Client: The site I care about poses a mixed chemical problem. A greasy loop of phenylalanines and a proline sits beside a lysine, while the neighboring strands and loops offer histidine, acidic side chains, an arginine and exposed backbone. A binder has to cover the grease without stranding the polar groups. The target is a glyoxalase family protein from Actinomycetes, and the binder is a nanobody.
Target: MSQTFTPYIMFPGNADEVFHYYQAIFGGELQIGHYSDVDTSKFPFDPPAEAVSHAELDGGLIHLAGGDGIAGPGRTLPPLDSDVYSFLIGLDSVPEAEALIAKLTGTGATVSMPFALAPWGDHYGQVTDRFGVMWAIVVPGTR
Starting binder: QVQLQESGGGLVQAGGSLRLSCAASGNIFSLNFMGWYRQAPGKEREFVAAIVNFTTTFYADSVKGRFTISRDNAKNTVYLQMNSLKPEDTAVYYCASGLLQYWGQGTQVTVSS

Co-folded model of the target and the binder:
Amino acid sequence: MSQTFTPYIMFPGNADEVFHYYQAIFGGELQIGHYSDVDTSKFPFDPPAEAVSHAELDGGLIHLAGGDGIAGPGRTLPPLDSDVYSFLIGLDSVPEAEALIAKLTGTGATVSMPFALAPWGDHYGQVTDRFGVMWAIVVPGTR
Amino acid sequence: QVQLQESGGGLVQAGGSLRLSCAASGNIFSLNFMGWYRQAPGKEREFVAAIVNFTTTFYADSVKGRFTISRDNAKNTVYLQMNSLKPEDTAVYYCASGLLQYWGQGTQVTVSS
């Protein structure tokens, strides 16, 4: 088996909405399961029927997996947004990057850093999507 | 494909201890939920303990304080440490994963008075 890397996110209850949004933005095939699809009567917890048991988005611009988290007794789920991690997407052309950024800003993203030629020679920008996830977008400079 | 293999069952006197092991193989979402269920003769299979999302533990009320579930990720093995055993704990113990889609063949635990 070759080694792989896939971000795996335990969402705070909104995985269904987020995965469908990312499919619309980034493309790819979404495989998604809900707790309503299985018999949960023997589970030690009572998940909401619409909660995502597992999802995977692959084949478009990103490969992402995850599901809705399960809080233990007396705990709450952490929020999705982060000041610690973010994701970087490299694209082949400036028009492609501008189109992606426009899709994000047209659906509620905030520009964190305007997409422009950076001092190191790449085109670079940062947007934070409507769920609080930051996406850095880069087009490498010509060589 | 998930494969589960239990071991560690046996005969023990009341007040004694046993440690059950479940060796597991499979992909990450099949192993995200690992749990122990038990079935006494003539009864339905009942929940005992589980680890969910690799870290969150749940216990049936009847075993809290006596049983401890743990996981060794390097060995892909889940353990059930059973202390202060009672005759009522006598059952076949099953390892389960994958939202209860996958089950081991079971290991017998018999607690004599």
């Amino acid at each position: 088996m070759s080694q792989t890397f896939t971000p795996y996110i335990m969402f705070p209850g909104n995985a269904d909405e987020v995965f469908h949004y990312y499919q619309a933005i980034f493309g790819g095939e979404l495989q998604i399961g809900h707790y309503s699809d299985v018999d949960t009567s023997k589970f030690p917890f009572d998940p909401p029927a619409e909660a995502v048991s597992h999802a995977e988005l692959d084949g478009g611009l990103i490969h992402l997996a995850g599901g809705d988290g399960i809080a233990g007794p007396g705990r709450t789920l952490p929020p999705l947004d982060s000041d610690v991690y973010s994701f970087l997407i490299g694209l082949d052309s400036v028009p492609e990057a501008e189109a992606l950024i426009a899709k994000l800003t047209g659906t509620g993203a905030t520009v964190s850093m305007p997409f422009a030629l950076a001092p190191w020679g790449d085109h670079y920008g940062q947007v934070t999507d409507r769920f609080g996830v930051m996406w850095a977008i880069v087009v490498p400079g010509t060589r | 494909q998930v494969q589960l293999q239990e071991s560690g069952g046996g005969l023990v006197q009341a007040g004694g201890s046993l440690r059950l092991s479940c060796a597991a193989s499979g992909n990450i979402f099949s192993l995200n939920f690992m749990g122990w269920y038990r079935q006494a003769p003539g009864k339905e299979r009942e929940f005992v303990a589980a680890i969910v999302n690799f870290t969150t533990t749940f216990y049936a009320d009847s075993v809290k304080g006596r049983f401890t579930i743990s996981r060794d990720n390097a060995k892909n093995t889940v353990y059930l440490q059973m202390n202060s055993l009672k005759p009522e704990d006598t059952a076949v113990y099953y390892c389960a994963s994958g939202l209860l889609q996958y089950w081991g063949q079971g290991t017998q635990v018999t607690v004599s008075s």

Consultant: Number both chains sequentially from the first residue shown. In the starting model, the binder's F33, F47 and F58 cover the target's P44, with F33 and F58 also reaching F45. L99 and L100 lie against F43, and Y37 hydrogen-bonds to the backbone of K42. All of this is computed: the structures are models, and every shift in binding is a prediction, not a measurement.

Client: Take T56I/L100G first. T56, in CDR2, only grazes the target's I70, A71 and G72; L100, in CDR3, rests on K42 and F43. How would binding shift?

Consultant: It would probably weaken, and by a large predicted margin, so the starting design remains the incumbent. The model finds no placement it trusts, so there are no new contacts to read. Glycine removes the side chain that covered K42 and F43, which may matter, but the pair can't show which mutation does the harm.

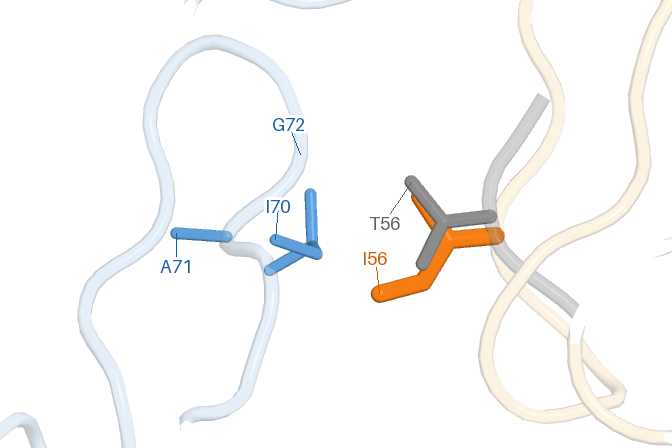
T56I, with the old side chain gray, the new one orange and the target's I70, A71 and G72 blue. Only one of the repeated predictions is pictured each time, with dashes for its possible hydrogen bonds; the description keeps to bonds found in a majority of the models.

Client: Now T56Y/L99N. T56 is the same lightly engaged CDR2 residue, and L99, in CDR3, lies against the target's V38 and F43. Is binding tightened or loosened?

Consultant: Tightened, by the look of the prediction, so this double mutant becomes the incumbent. Y56 now contacts M10, G69, I70 and R75, while N99 keeps V38 and F43. Elsewhere, the binder's N32 gains a hydrogen bond to the backbone of S53 and contact with H54, and F33 trades F45 for F43. The larger aromatic at 56 plausibly helps by covering more surface, though the two mutations aren't tested apart.

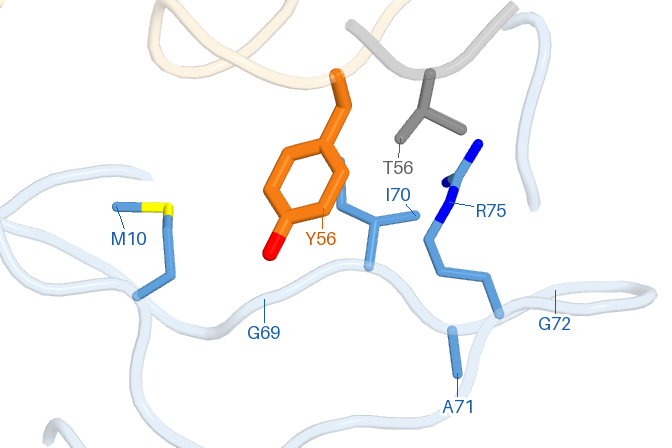
T56Y, shown with the target's M10, G69, I70, A71, G72 and R75.

Client: I'm deciding whether to order N32Q. In CDR1, N32 holds that bond to the S53 backbone and touches H54. Is the mutant better or worse than the incumbent?

Consultant: Worse; predicted binding drops steeply, and N32 stays. The binder's position is no longer modelled with confidence. Glutamine carries the same amide on a chain one carbon longer, so nothing obvious explains so large a loss.

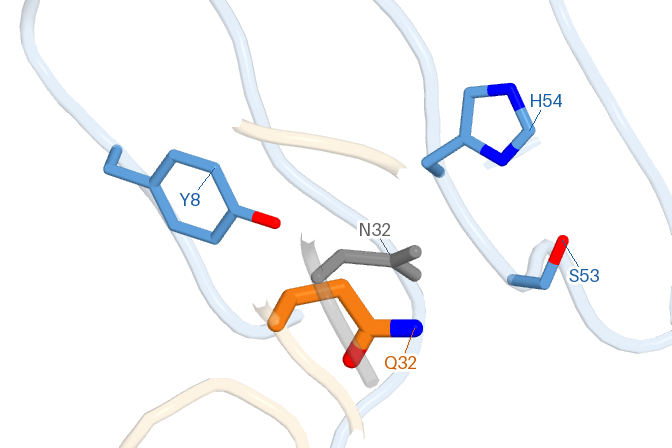
N32Q, shown with the target's Y8, S53 and H54.

Client: Does N53V tend to improve or spoil binding? N53 is in CDR2, against the target's M10.

Consultant: It tends to spoil it, with a large predicted loss, so the incumbent keeps N53. Again the modelled interface is too uncertain to read. Valine replaces a polar amide with a branched hydrocarbon, which may suit this partly polar edge poorly.

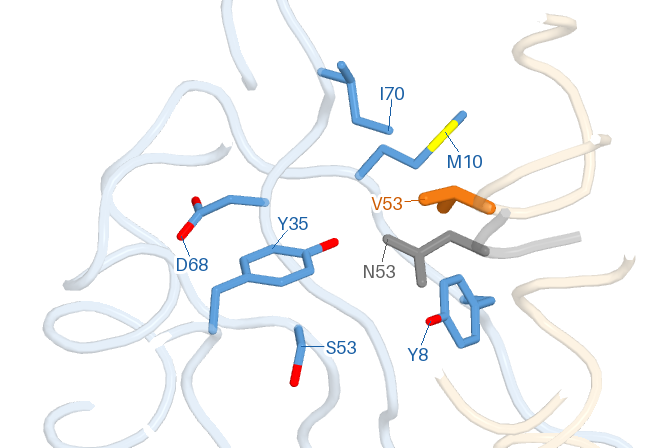
N53V, shown with the target's Y8, M10, Y35, S53, D68 and I70.

Client: Should I expect L100Y to leave binding intact? L100 still covers K42 and F43.

Consultant: Expect a change for the worse, and a large one by prediction; L100 stays. No reliable arrangement emerges for the mutant. Tyrosine is bulkier than leucine and brings a hydroxyl, so it may not fit the space leucine fills beside F43.

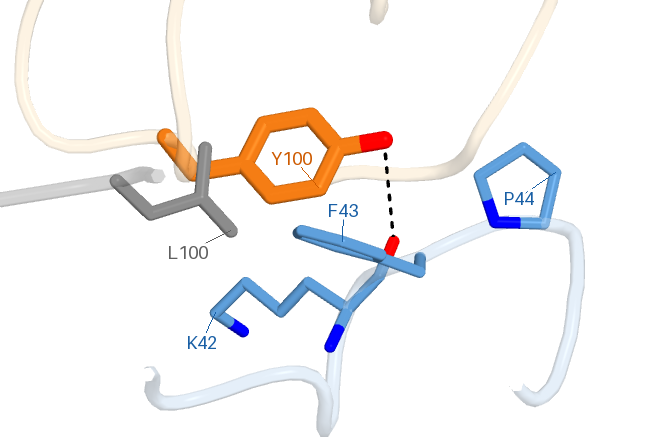
L100Y, shown with the target's K42, F43 and P44.

Client: What is the net effect of A50I? A50 opens CDR2 and has only slight contact with the target's P44.

Consultant: A large net loss in predicted binding, so A50 stays. The model can't settle the mutant on the target. Isoleucine is much bulkier than alanine, and crowding is a reasonable suspicion, though no contacts are available to confirm it.

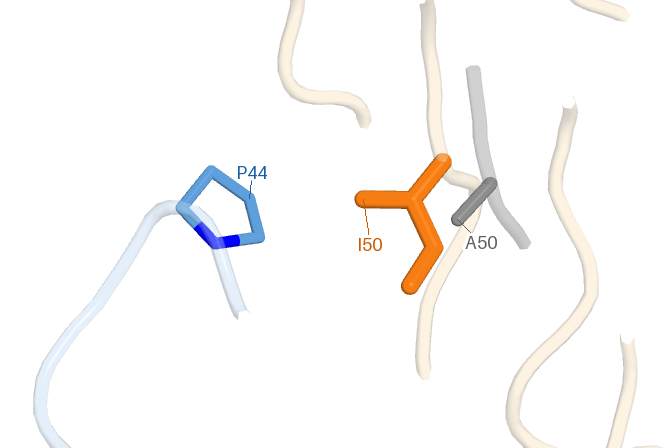
A50I, shown with the target's P44.

Client: How would binding shift with Q101Y? Q101, at the end of CDR3, just brushes the target's V38.

Consultant: It would probably weaken, again by a lot, and the incumbent is unchanged. The mutant has no dependable modelled pose. Tyrosine's added bulk could be hard to accommodate, but the slight contact made by Q101 doesn't itself explain a loss this large.

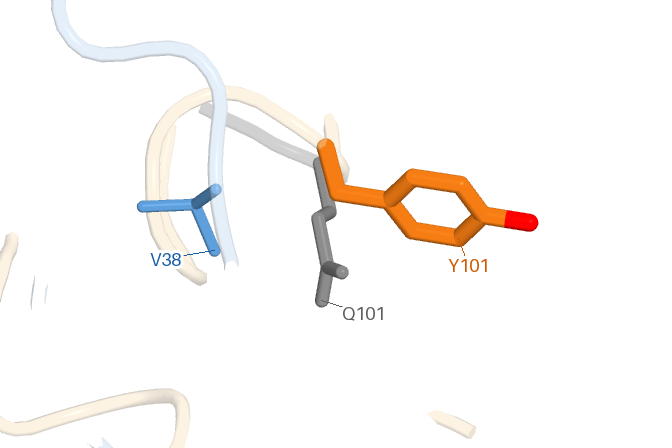
Q101Y, laid onto the earlier design's pose, with the target's V38.

Client: With F29Y, is binding tightened or loosened? F29, in CDR1, touches the target's Q31, H54 and A55.

Consultant: Loosened, by the look of the prediction, though less drastically than with the other losing mutants so far; F29 stays. Y29 keeps H54 and gains both contact and a hydrogen bond with E56, but gives up Q31 and A55, and the binder's N32 loses its contact with H54. The new polar bond probably doesn't repay the lost packing.

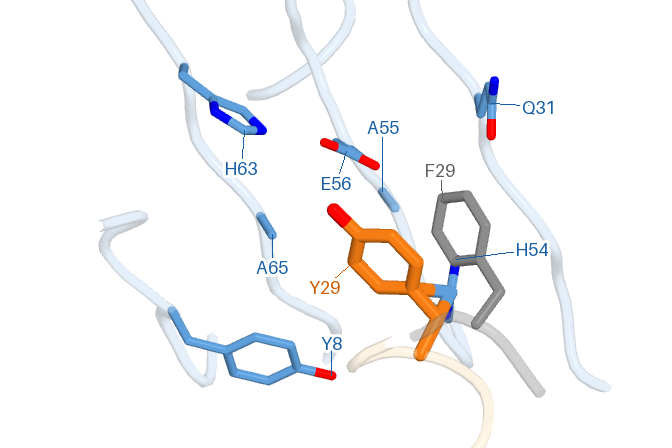
F29Y, shown with the target's Y8, Q31, H54, A55, E56, H63 and A65.

Client: I'm deciding whether to order Y56R/L100Y. Y56 covers the target's M10, G69, I70 and R75, and L100 covers K42 and F43. Better or worse than the incumbent?

Consultant: Worse; predicted binding drops sharply, and neither mutation is kept. No trustworthy interface is modelled. Arginine would put a positive charge near the target's own R75, a likely source of repulsion. Still, L100Y fails alone, so this pair can't tell us how much Y56R contributes.

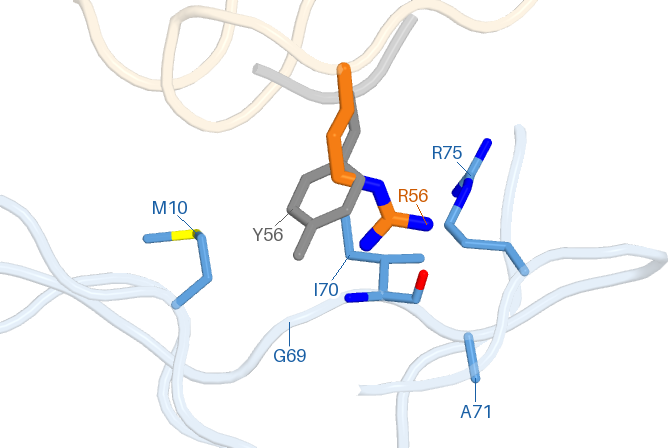
Y56R, laid onto the earlier design's pose, with the target's M10, G69, I70, A71 and R75.

Client: Does N32G tend to improve or spoil binding? N32 still bonds to the S53 backbone and touches H54.

Consultant: It tends to spoil it, with a large predicted loss, so N32 remains. The mutant's placement is unresolved. Glycine has no side chain with which to bond or pack, so it probably leaves this part of CDR1 with little to offer.

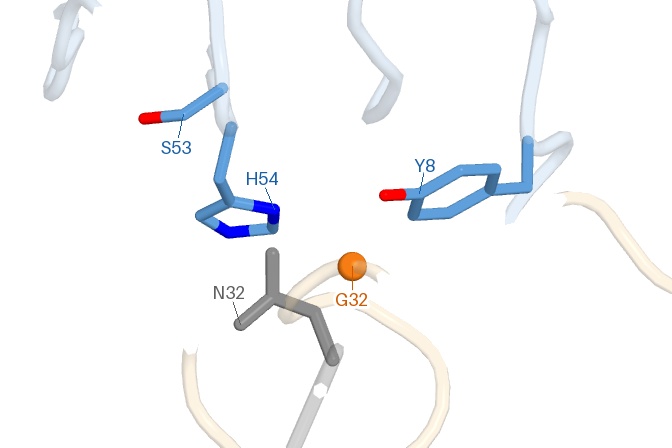
N32G, shown with the target's Y8, S53 and H54.

Client: Should I expect N53Q to leave binding intact, or change it? N53 touches only the target's M10.

Consultant: Expect a change for the better, by prediction; N53Q joins T56Y and L99N in the incumbent. Q53 keeps M10, adds Y8 and hydrogen-bonds to the backbone of D68. The longer side chain probably reaches further while keeping the amide that valine lacked.

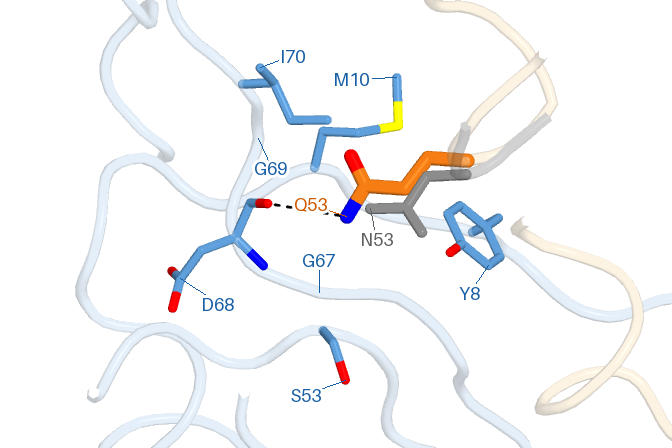
N53Q, shown with the target's Y8, M10, S53, G67, D68, G69 and I70.

Client: What is the net effect of Y56G? Y56 covers the target's M10, G69, I70 and R75, and now also hydrogen-bonds to the I70 backbone.

Consultant: A large net loss in predicted binding; Y56 stays. G56 merely grazes R75, and the whole pose shifts. The binder's F33 reaches F45, while F54 touches M10 and forms a backbone-to-backbone hydrogen bond with G72. Against that, N32 loses its bond to S53, Q53 its bond to D68, and V52 its contact with I70. Removing the aromatic side chain probably costs an anchor, since this mutation is tested alone.

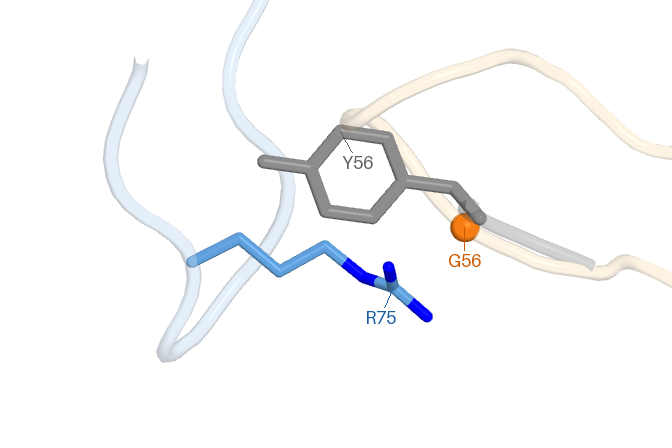
Y56G, with the old binder laid onto the new pose and the target's R75 shown.

Client: How would binding shift with L100F, still over the target's K42 and F43?

Consultant: It would probably weaken, with another large predicted loss, so L100 is retained. The model offers no pose worth interpreting. Phenylalanine lacks tyrosine's hydroxyl yet also fails, which suggests that aromatic bulk, rather than polarity alone, is the difficulty here.

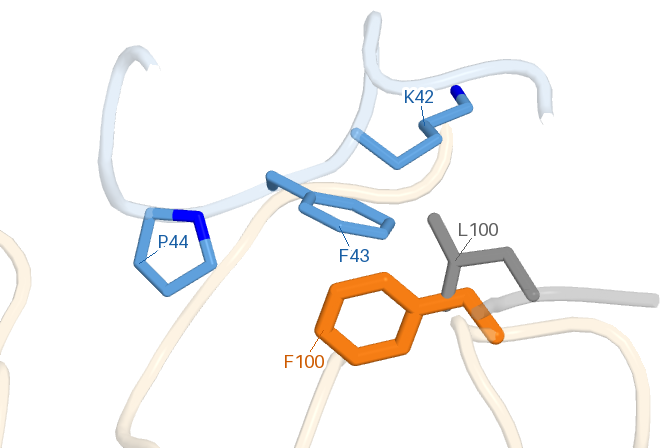
L100F, shown with the target's K42, F43 and P44.

Client: With N32M/L100G, is binding tightened or loosened? N32 bonds to the S53 backbone, and L100 covers K42 and F43.

Consultant: Loosened, by the look of the prediction, and heavily; both old residues stay. Where the mutant sits is too uncertain to describe. Methionine can't replace asparagine's amide hydrogen bond, and glycine can't replace leucine's cover, but the share of blame is unknown.

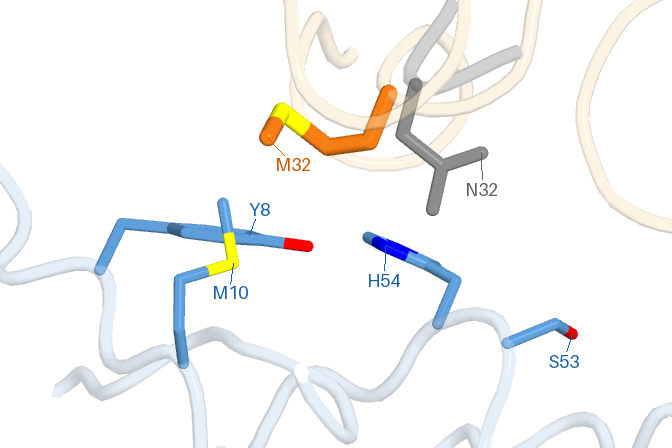
N32M, shown with the target's Y8, M10, S53 and H54.

Client: I'm deciding whether to order N32S/Y56I. N32 bonds to the S53 backbone; Y56 covers M10, G69, I70 and R75 and bonds to the I70 backbone. Better or worse?

Consultant: Worse; predicted binding drops greatly, and the incumbent stands. S32 has only a faint contact with Y8, and I56 keeps just I70. Q53 gains I70, but F58 loses it. Two smaller side chains probably cover too little, though their effects can't be separated.

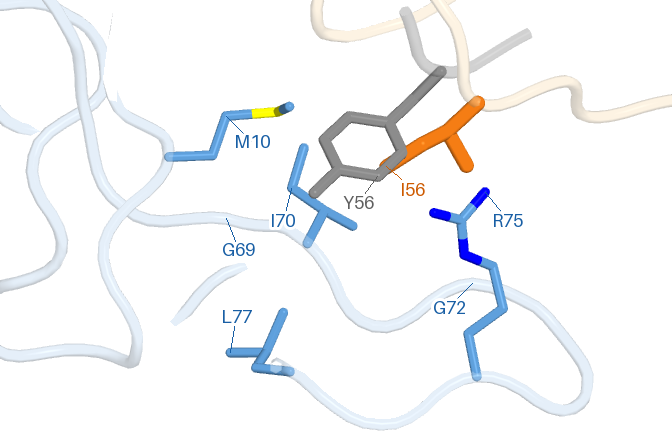
Y56I, shown with the target's M10, G69, I70, G72, R75 and L77.

Client: Try N32Q again, now with Q53 in place. N32 bonds to the S53 backbone. Does the mutation tend to improve or spoil binding?

Consultant: This time it tends to improve it, by prediction, and N32Q is carried forward. Q32 gives up the S53 bond and lies against Y8. The binder's I28 gains T6, H54 and A65, while F33 loses P44 and N99 loses V38. The added contacts around CDR1 may outweigh those losses. Q53 is the only difference from the background where N32Q failed, but the contacts don't show why it matters.

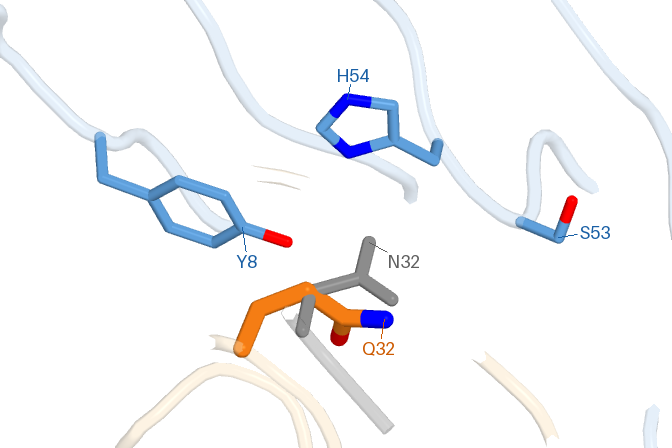
N32Q, shown with the target's Y8, S53 and H54.

Client: Which design comes out on top?

Consultant: The last incumbent, N32Q/N53Q/T56Y/L99N, is predicted to bind far better than the start, with a confidently modelled interface. Whether it really binds is unknown.
Final binder: QVQLQESGGGLVQAGGSLRLSCAASGNIFSLQFMGWYRQAPGKEREFVAAIVQFTYTFYADSVKGRFTISRDNAKNTVYLQMNSLKPEDTAVYYCASGNLQYWGQGTQVTVSS

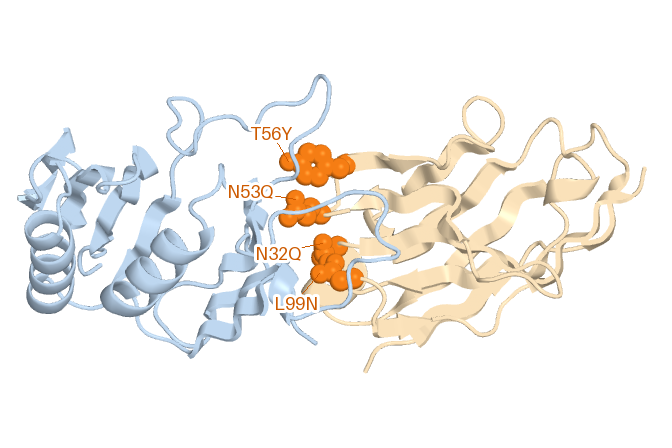
The whole final complex, target pale blue and binder pale orange, with the side chains that differ from the start as orange spheres.

Client: So what does this target want from a binder?

Consultant: The predictions favor grease over the loop: F47 and F58 on P44, V52 and F58 on F45 and I70, and L100 on K42 and F43. Keep L100 as leucine; tyrosine and phenylalanine each fail alone, and glycine fails in both pairs that include it. Around K42, the binder's framework adds Y37's bond to the backbone and a salt bridge from E44.

At 56, they favor a large aromatic that spans M10, I70 and R75. Glycine fails alone; isoleucine and arginine fail only in company, so they are less certain. At 53, a long amide that reaches the D68 backbone beats both asparagine and valine.

Position 32 depends on context: glutamine is favored only once Q53 is present, and glycine is disfavored. At 29, plain phenylalanine is preferred to tyrosine. Avoid added bulk at A50 and Q101. N99 is tolerated, but its own contribution remains untested.